The target was the bacterial large ribosomal subunit protein uL29.

Target sequence: MAKSTTHELSDSELLDGLSRHKQELLDLRFKHATGSLENTSKIASHKREVARILTELRVREIAAAEAASKETTS

Starting antibody Fv, numbered sequentially along each chain: VH: QVQLVQSGAEVKKPGASVKVSCKAFGYTFTSSYMHWVRQAPGQGLEWVGWIIPSNGVTNYAQKFQGRVTMTRDTSISTAYMELSRLRSDDTAVYYCARENDDTMTIDIWGQGTMVTVSS VL: DIQMTQSPSSVSASVGDRVTIACRASESIYDDLNWYQQRPGKAPQLLIYAASILHSGVPSRFSGSGSGTDFTLTINSLQPEDFATYYCQQDDFASSTFGGGTKLEIK

Computed backbone of the complex, before any changes:
């Protein structure tokens, strides 16, 4: 939410977290569509956590690609 | 490559119907909601509704209730929007747009289909 | 229904300027606010989601801030390709509302 500890997690932990937050979003969406959700405040929270995880995974992908590039170029 | 390709421009008379198609490429069609958004010439974006391709459940903006029908054919990864009882203020570019299945935010748009309604 | 008000409706600026665009929701939408760019003759493109998170491939000169009802898109060091119309969008999973748009014109 306000701060991120995602850079301390392993890739596996990030993927597990991503899966859990996505499942929560799907559950909230279903409840909203059927009229059983009283308020939508948790939707934004879960979206932000998904975004934090995706951002960290992307940062790691870029870093790995840059490291591989430097190894093959001078 | 994720891409949405829409059917070509249409010219219709008031009172007619139009059906716009949107074929999806490069992702699992049934994993993401599909939205329809329109834009009248020189105007802003207006949300029309969404469809869940896996089960066909829809949700339409109240302004379009009773005039719009969204369907899909999962065997050809294609979504459809049909708007009936057309009137001149329905003249617009109609976009299909998919949600990213991680963020559930619209991230990919079709090229748009111009629908012109004139007498 | 939630109404989204953008201001200004248009702005003229020069390359290199910093531009801010405001979006206000009629009630709290928390961080459920996205920003889109639409270049003339093109489909909209996602810039920012969840109020402040840059979409993949978006230049870092774009930033978003705000929560609740008041949101801002900022473009630092305006470039010629930033000539476009910008839209905010509220998305509560049931429905969606776009702001009226802000047209950015390059002097």
């Amino acid at each position: 939410m306000a701060k991120s500890t995602t850079h301390e997690l392993s890739d596996s932990e990030l993927l597990d977290g991503l899966s859990r937050h996505k499942q929560e979003l799907l559950d909230l969406r279903f409840k909203h569509a059927t009229g059983s959700l009283e308020n939508t405040s948790k939707i934004a929270s879960h979206k932000r956590e998904v975004a934090r995880i995706l951002t960290e995974l992307r940062v790691r992908e870029i870093a790995a690609a840059e490291a591989a590039s430097k190894e093959t170029t001078s | 490559q994720v891409q949405l390709v829409q059917s070509g421009a249409e010219v219709k008379k008031p009172g007619a119907s139009v059906k716009v198609s949107c074929k999806a490429f490069g992702y699992t069609f049934t994993s993401s909601y599909m939205h329809w958004v329109r834009q009248a010439p020189g105007q802003g974006l207006e949300w029309v509704g969404w469809i869940i391709p896996s089960n066909g459940v829809t949700n339409y903006a109240q302004k379009f209730q009773g005039r719009v029908t969204m369907t899909r054919d999962t065997s050809i990864s294609t979504a459809y929007m049909e708007l009936s009882r057309l009137r001149s203020d329905d003249t617009a570019v109609y976009y299909c747009a998919r949600e990213n299945d991680d963020t559930m935010t619209i991230d990919i748009w079709g090229q748009g289909t111009m629908v012109t309604v004139s007498s | 229904d939630i109404q989204m008000t953008q201001s200004p409706s248009s702005v003229s600026a020069s390359v290199g300027d910093r531009v801010t665009i405001a979006c206000r929701a009629s009630e709290s939408i928390y961080d459920d606010l996205n920003w889109y760019q639409q270049r003339p003759g093109k489909a909209p493109q996602l810039l920012i989601y969840a109020a402040s998170i840059l979409h993949s491939g978006v230049p870092s000169r774009f930033s978003g801030s705000g929560s609740g009802t008041d949101f801002t898109l900022t473009i630092n060091s305006l470039q010629p390709e930033d000539f476009a119309t910008y839209y905010c969008q509220q998305d509560d999973f049931a429905s969606s509302t776009f702001g009226g748009g802000t047209k950015l014109e390059i002097k």

All structures and binding outcomes described here were predicted by computation, and none was measured.

## Design 1: heavy 33, light 93

Heavy Y33->F in CDR-H1 and light F93->G in CDR-L3 together greatly increased predicted affinity over the start. The starting Fv could not be placed reliably on the target. Now heavy F33 lay against target L26 and R29, and light G93 made a backbone hydrogen bond to that same arginine. Removing a hydroxyl and a bulky ring may have let the loops approach, though neither change was tested alone. This design became the reference, the basis for further changes and comparisons.

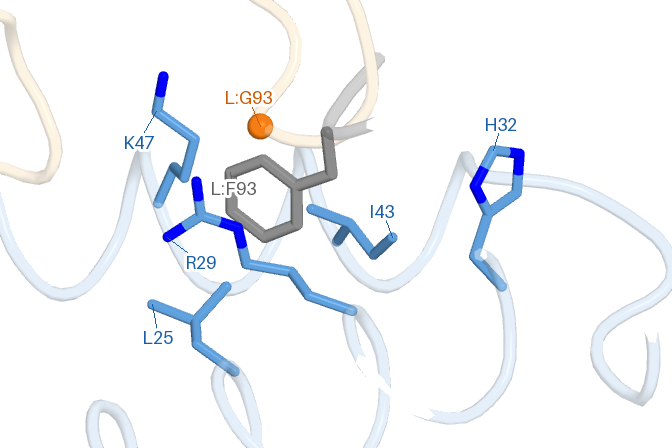
Light F93->G, with the old side chain in gray, the new residue in orange, and target L25, R29, H32, I43 and K47 in blue. Dashes in these pictures mark polar contacts in a single prediction; the text goes by what most predictions agree on, which may be fewer bonds.

## Design 2: heavy 35, light 93

With heavy H35->Y in CDR-H1 and light G93->I, the design scored far below the reference. Heavy H35 had only grazed target R29, while light G93 had hydrogen-bonded to it. The variant had no dependable binding orientation. Both replacements added bulk, so crowding around the arginine was a plausible cause. Neither was kept.

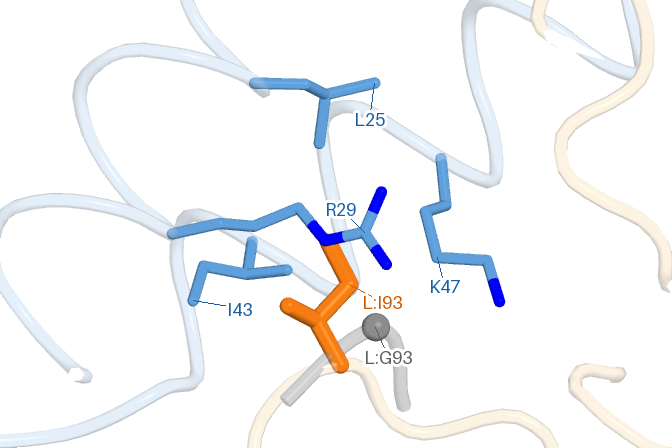
Light G93->I, laid onto the earlier design's pose, with target L25, R29, I43 and K47.

## Design 3: heavy 59

Heavy N59->E in CDR-H2 left predicted affinity about the same. Asparagine and glutamate each just brushed target H32 and A33, and the added negative charge apparently found no useful partner. The reference kept its asparagine.

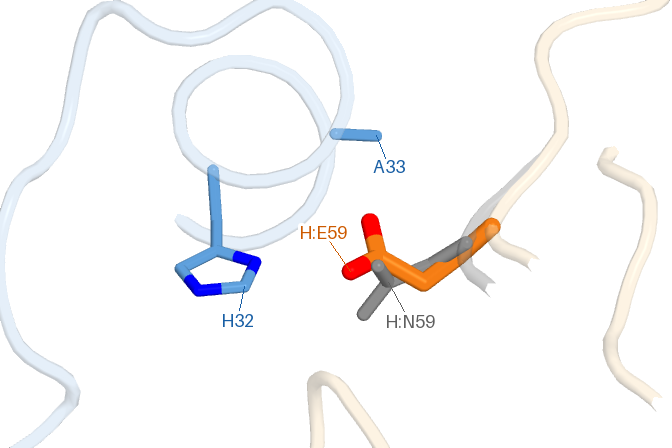
Heavy N59->E beside target H32 and A33.

## Design 4: heavy 52

Heavy I52->Y in CDR-H2 gave a better predicted binder. Isoleucine had made no lasting contact, whereas tyrosine reached target L26 and F30. Its longer, flat side chain probably suited this nonpolar patch of helix. Heavy F33 also gained contact with target F30, and light D92 with target T40, while target K47 traded a salt bridge to light D91 for one to light D32. The change was carried forward.

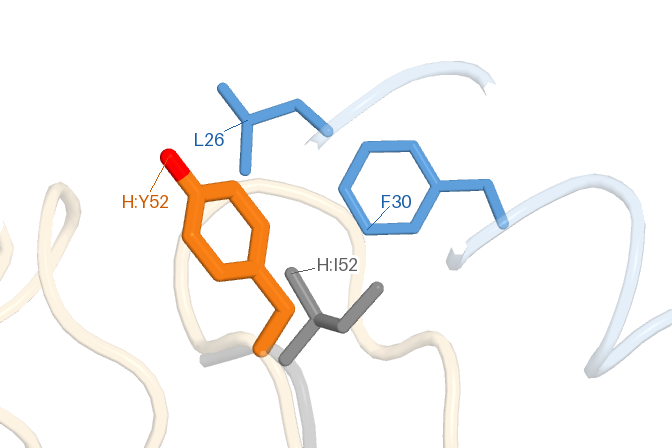
Heavy I52->Y with target L26 and F30.

## Design 5: heavy 33 and 55, light 49

The combination of heavy F33->H, heavy N55->F in CDR-H2 and light Y49->A in the framework was predicted to destabilize the complex. Heavy F33 had covered target L26, R29 and F30, but the smaller, more polar histidine held only the arginine. Heavy F55 firmed up a faint contact with target F30, while light A49 gave up a faint one with target L54. Heavy M104 also lost target V50. Reduced nonpolar coverage may have outweighed the gain, and all three changes were dropped.

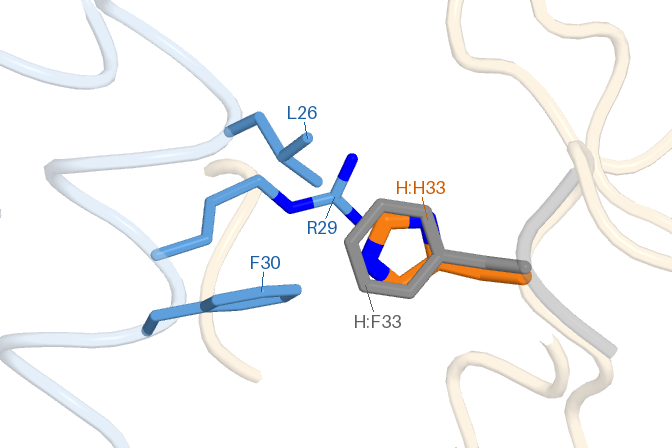
Heavy F33->H with target L26, R29 and F30.

## Design 6: heavy 58

Heavy T58->Y in CDR-H2 scored about level with the reference. Like threonine, tyrosine only skimmed target A33, suggesting that the larger ring added little to the interface. Heavy M104 lost contact with target V50 at no evident cost. The reference stood.

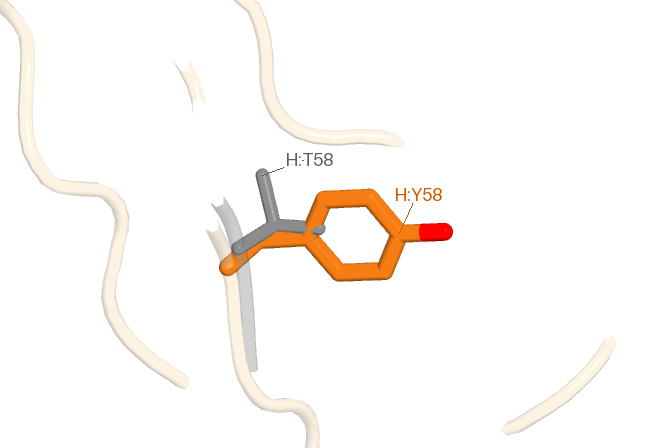
Heavy T58->Y, with no target residue near enough to be drawn.

## Design 7: heavy 52 and 59

Heavy Y52->D with heavy N59->Q decreased predicted affinity sharply. Aspartate lost the tyrosine's hold on target L26 and F30. Heavy N59 had rested on target A33 in this reference, but glutamine only brushed target H32 and A33. Other contacts shifted too: heavy F33 lost target F30, and light D91 regained its salt bridge to target K47. A short, charged side chain beside a nonpolar patch seemed the likelier problem, since heavy 59 had tolerated glutamate earlier. Both changes were discarded.

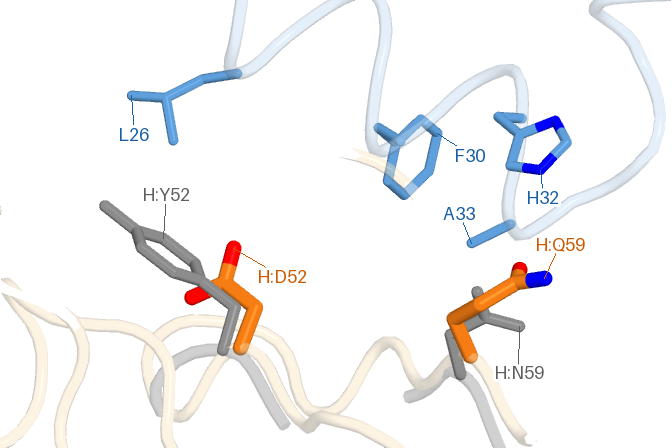
Heavy N59->Q and Y52->D with target L26, F30, H32 and A33.

## Design 8: heavy 34, 52 and 104

Three heavy changes, M34->I in CDR-H1, Y52->F in CDR-H2 and M104->L in CDR-H3, produced a comparable predicted binder. Heavy 34 had no stable target contact in either form. Heavy F52 still met target L26 and F30, suggesting that the ring mattered more than the hydroxyl. Heavy M104 had touched target L25, K47 and V50, of which leucine retained only the valine. Gains and losses could have cancelled, and none of the changes was adopted.

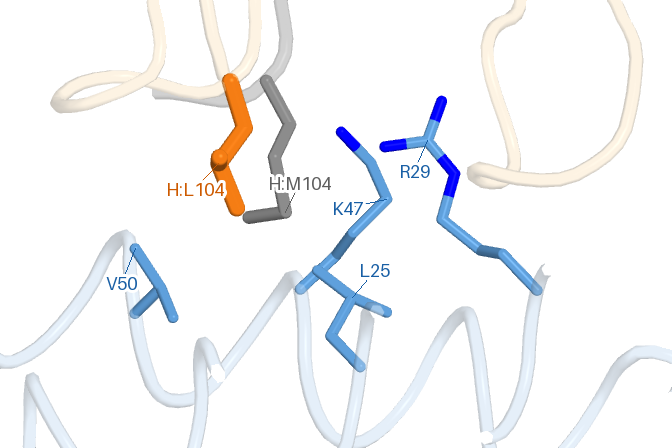
Heavy M104->L with target L25, R29, K47 and V50.

## Design 9: heavy 52, 57 and 99

Heavy Y52->L and V57->N in CDR-H2, together with heavy E99->M in CDR-H3, scored far below the reference. No reliable placement remained. Previously, heavy Y52 had lain over target L26 and F30, heavy V57 had also met that phenylalanine, and heavy E99 had formed a salt bridge with target R29. The design removed a ring, a nonpolar contact and a charge pair at once, so their separate costs were unknown. It was set aside.

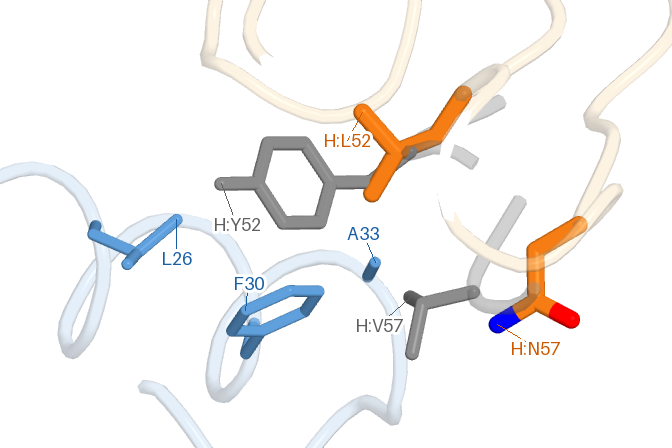
Heavy Y52->L and V57->N with target L26, F30 and A33.

## Design 10: heavy 32 and 57, light 32

Heavy S32->Y in CDR-H1, heavy V57->Y and light D32->L in CDR-L1 were together predicted to stabilize the complex. Heavy 32 made no persistent contact before or after. Heavy Y57 extended the valine's reach from target F30 to target A33 and T34 as well. Light L32 gave up the aspartate's salt bridge to target K47 but lay against both that lysine and target A44, plausibly using their hydrocarbon surfaces.

Hydrogen bonds also appeared between heavy N59 and target H32 and, through the backbone, between heavy D102 and target K22, although some packing was lost elsewhere. No single change could be credited, and all three entered the reference.

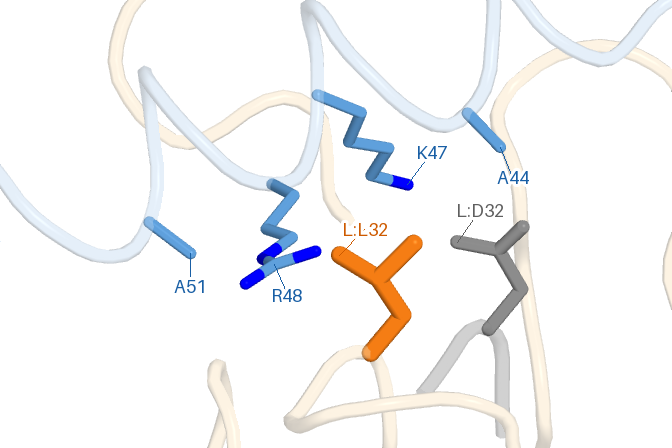
Light D32->L with target A44, K47, R48 and A51.

## Design 11: heavy 57

Heavy Y57->W gave a poorer predicted binder. Tryptophan kept target F30 and T34 but missed target A33, and the hydrogen bond from heavy N59 to target H32 disappeared. The wider ring may have shifted the loop. New contacts, including a salt bridge from heavy D101 to target K22, did not compensate, so tyrosine stayed.

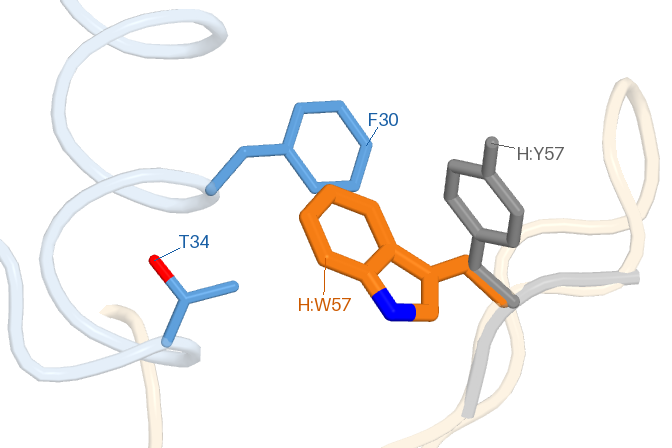
Heavy Y57->W with target F30 and T34, the old binder laid onto the new pose.

## Design 12: heavy 57

With heavy Y57->T, predicted affinity decreased. Threonine reached target F30 but no longer target A33 or T34, and heavy N59 again lost its hydrogen bond. Since a larger and a smaller residue had each scored lower, tyrosine appeared to match the shape of this end of the helix. It was retained.

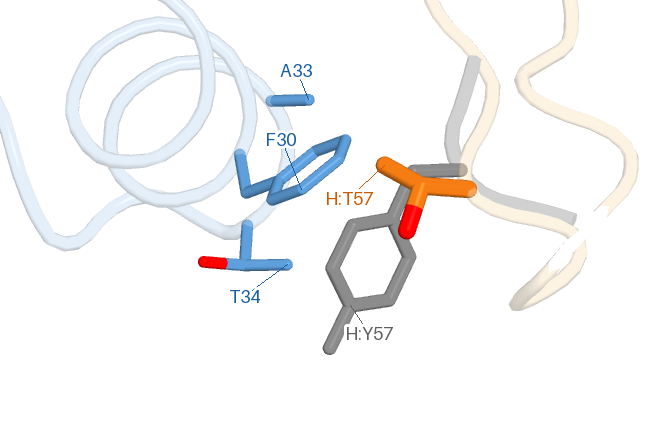
Heavy Y57->T with target F30, A33 and T34.

## Design 13: heavy 104

Heavy M104->F scored below the reference. Phenylalanine preserved the methionine's contacts with target K22 and L25 and its backbone hydrogen bond to target K47, and even added target V50. The local contacts therefore did not explain the result. The rigid ring may have disturbed the wider fit, as heavy N59 and D102 lost hydrogen bonds and light A94 lost target I43. Methionine stayed.

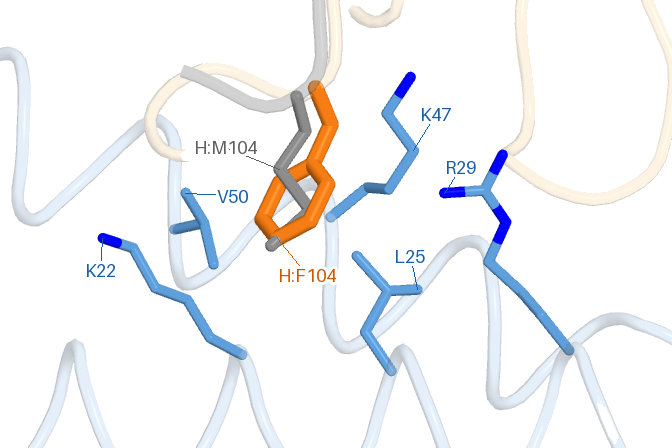
Heavy M104->F among target K22, L25, R29, K47 and V50.

## Design 14: light 92

Light D92->W in CDR-L3 was predicted to destabilize the complex. Both residues sat against target A44, so the large ring brought no new partner. Contacts elsewhere were reshuffled: light G93 gained a backbone hydrogen bond to target K47, but heavy W50 lost target A33, and heavy N59 and D102 lost hydrogen bonds. The bulk may have nudged the whole Fv. The change was not kept.

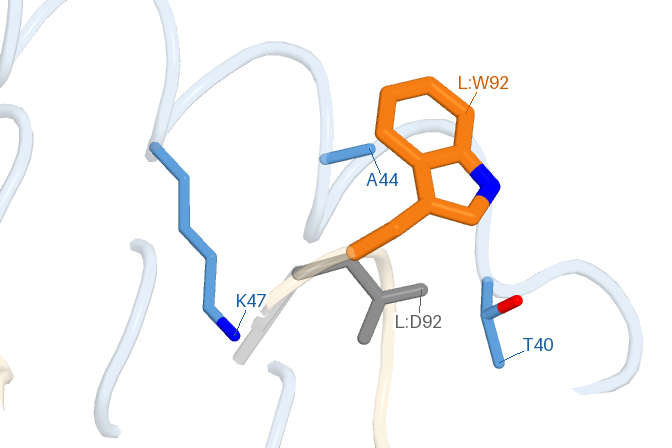
Light D92->W with target T40, A44 and K47.

## Design 15: heavy 102, light 91

Pairing heavy D102->Y in CDR-H3 with light D91->W in CDR-L3 made a far poorer predicted binder. The aspartates had formed salt bridges with target K22 and K47, respectively. Heavy Y102 instead leaned on target L18 and L54, while light W91 contacted target R29 and K47 and kept the backbone hydrogen bond to the latter. Aromatic packing apparently could not replace the charge pairs, although neither loss was isolated. Both aspartates remained in the reference.

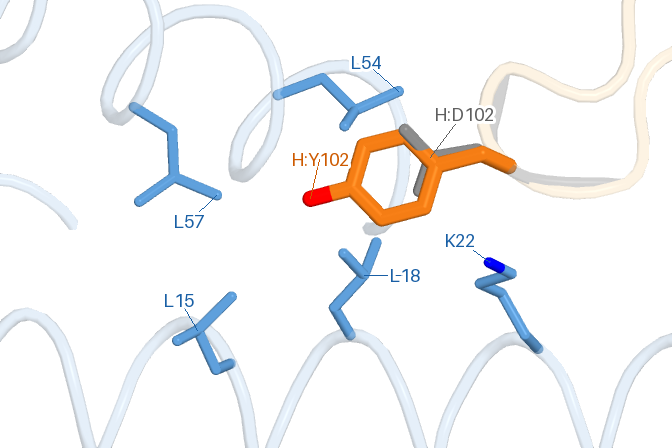
Heavy D102->Y with target L15, L18, K22, L54 and L57.

## Design 16: heavy 33

Heavy F33->E caused a large decrease in predicted affinity. Phenylalanine had rested against target L26 and R29, and with glutamate the Fv had no convincing bound arrangement. Although an acid can pair with arginine, this site seemed to need a nonpolar face against the leucine and the arginine's long side chain. Phenylalanine was retained.

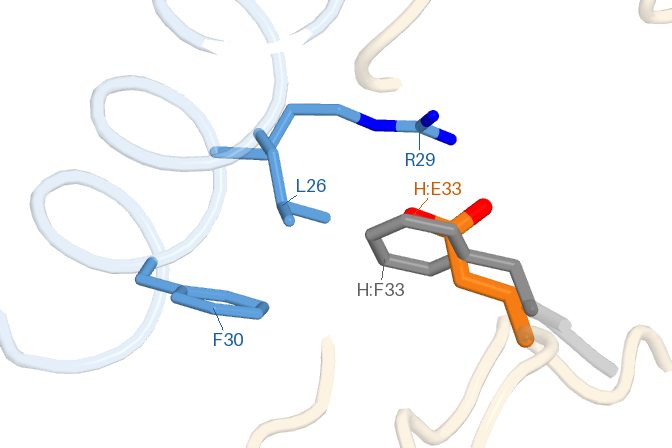
Heavy F33->E, laid onto the earlier design's pose, with target L26, R29 and F30.

## Design 17: heavy 57, light 32 and 93

Heavy Y57->W, light L32->V and light G93->D together scored far below the reference. Tryptophan again missed target A33, and light V32 touched target K47 and R48 rather than A44 and K47. The backbone hydrogen bond at light 93 moved from target R29 to K47. The drop exceeded that for heavy Y57->W alone, suggesting that one or both light changes added to the cost. None was adopted.

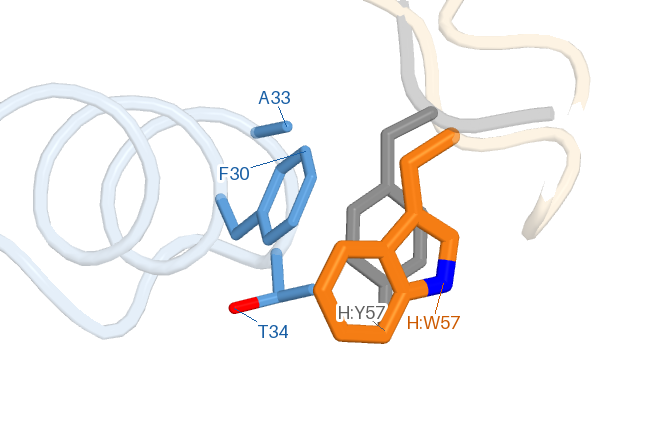
Heavy Y57->W with target F30, A33 and T34.

## Final design and target preferences

Design 10 was the best overall and a far better predicted binder than the start. It carried heavy S32->Y, Y33->F, I52->Y and V57->Y, with light D32->L and F93->G.

Final sequence: VH: QVQLVQSGAEVKKPGASVKVSCKAFGYTFTSYFMHWVRQAPGQGLEWVGWIYPSNGYTNYAQKFQGRVTMTRDTSISTAYMELSRLRSDDTAVYYCARENDDTMTIDIWGQGTMVTVSS VL: DIQMTQSPSSVSASVGDRVTIACRASESIYDLLNWYQQRPGKAPQLLIYAASILHSGVPSRFSGSGSGTDFTLTINSLQPEDFATYYCQQDDGASSTFGGGTKLEIK

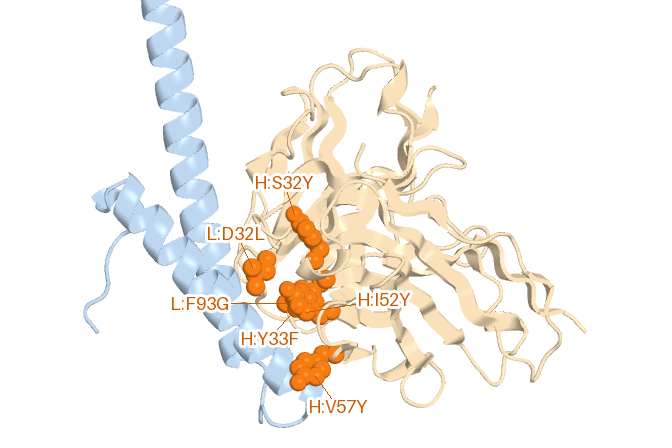
The whole final complex, with the target in pale blue, the binder in pale orange and side chains that differ from the start as orange spheres.

The predictions favored aromatic coverage of the helical face bearing target L26, R29, F30, A33 and T34. Single changes supported phenylalanine at heavy 33 and tyrosine at heavy 52 and 57, with heavy W50 alongside. Phenylalanine also appeared acceptable at heavy 52.

They also favored acids opposite the target's basic residues: heavy E99 with target R29, heavy D102 with target K22, and light D91 with target K47. Glycine at light 93 seemed to leave room for a backbone hydrogen bond to target R29. These preferences rested on combined changes and were less certain.

Moderately sized nonpolar residues filled out the modelled interface, with heavy M104 against target K22 and L25, light L32 against target A44 and K47, and the untested light I53 against target L54, T55 and R58.

The predictions argued against acids in place of the rings at heavy 33 or 52, against removing the three acidic partners, and against adding a side chain at light 93. They also disfavored tryptophan at heavy 57 or light 92 and phenylalanine at heavy 104, where extra bulk seemed to cost contacts elsewhere.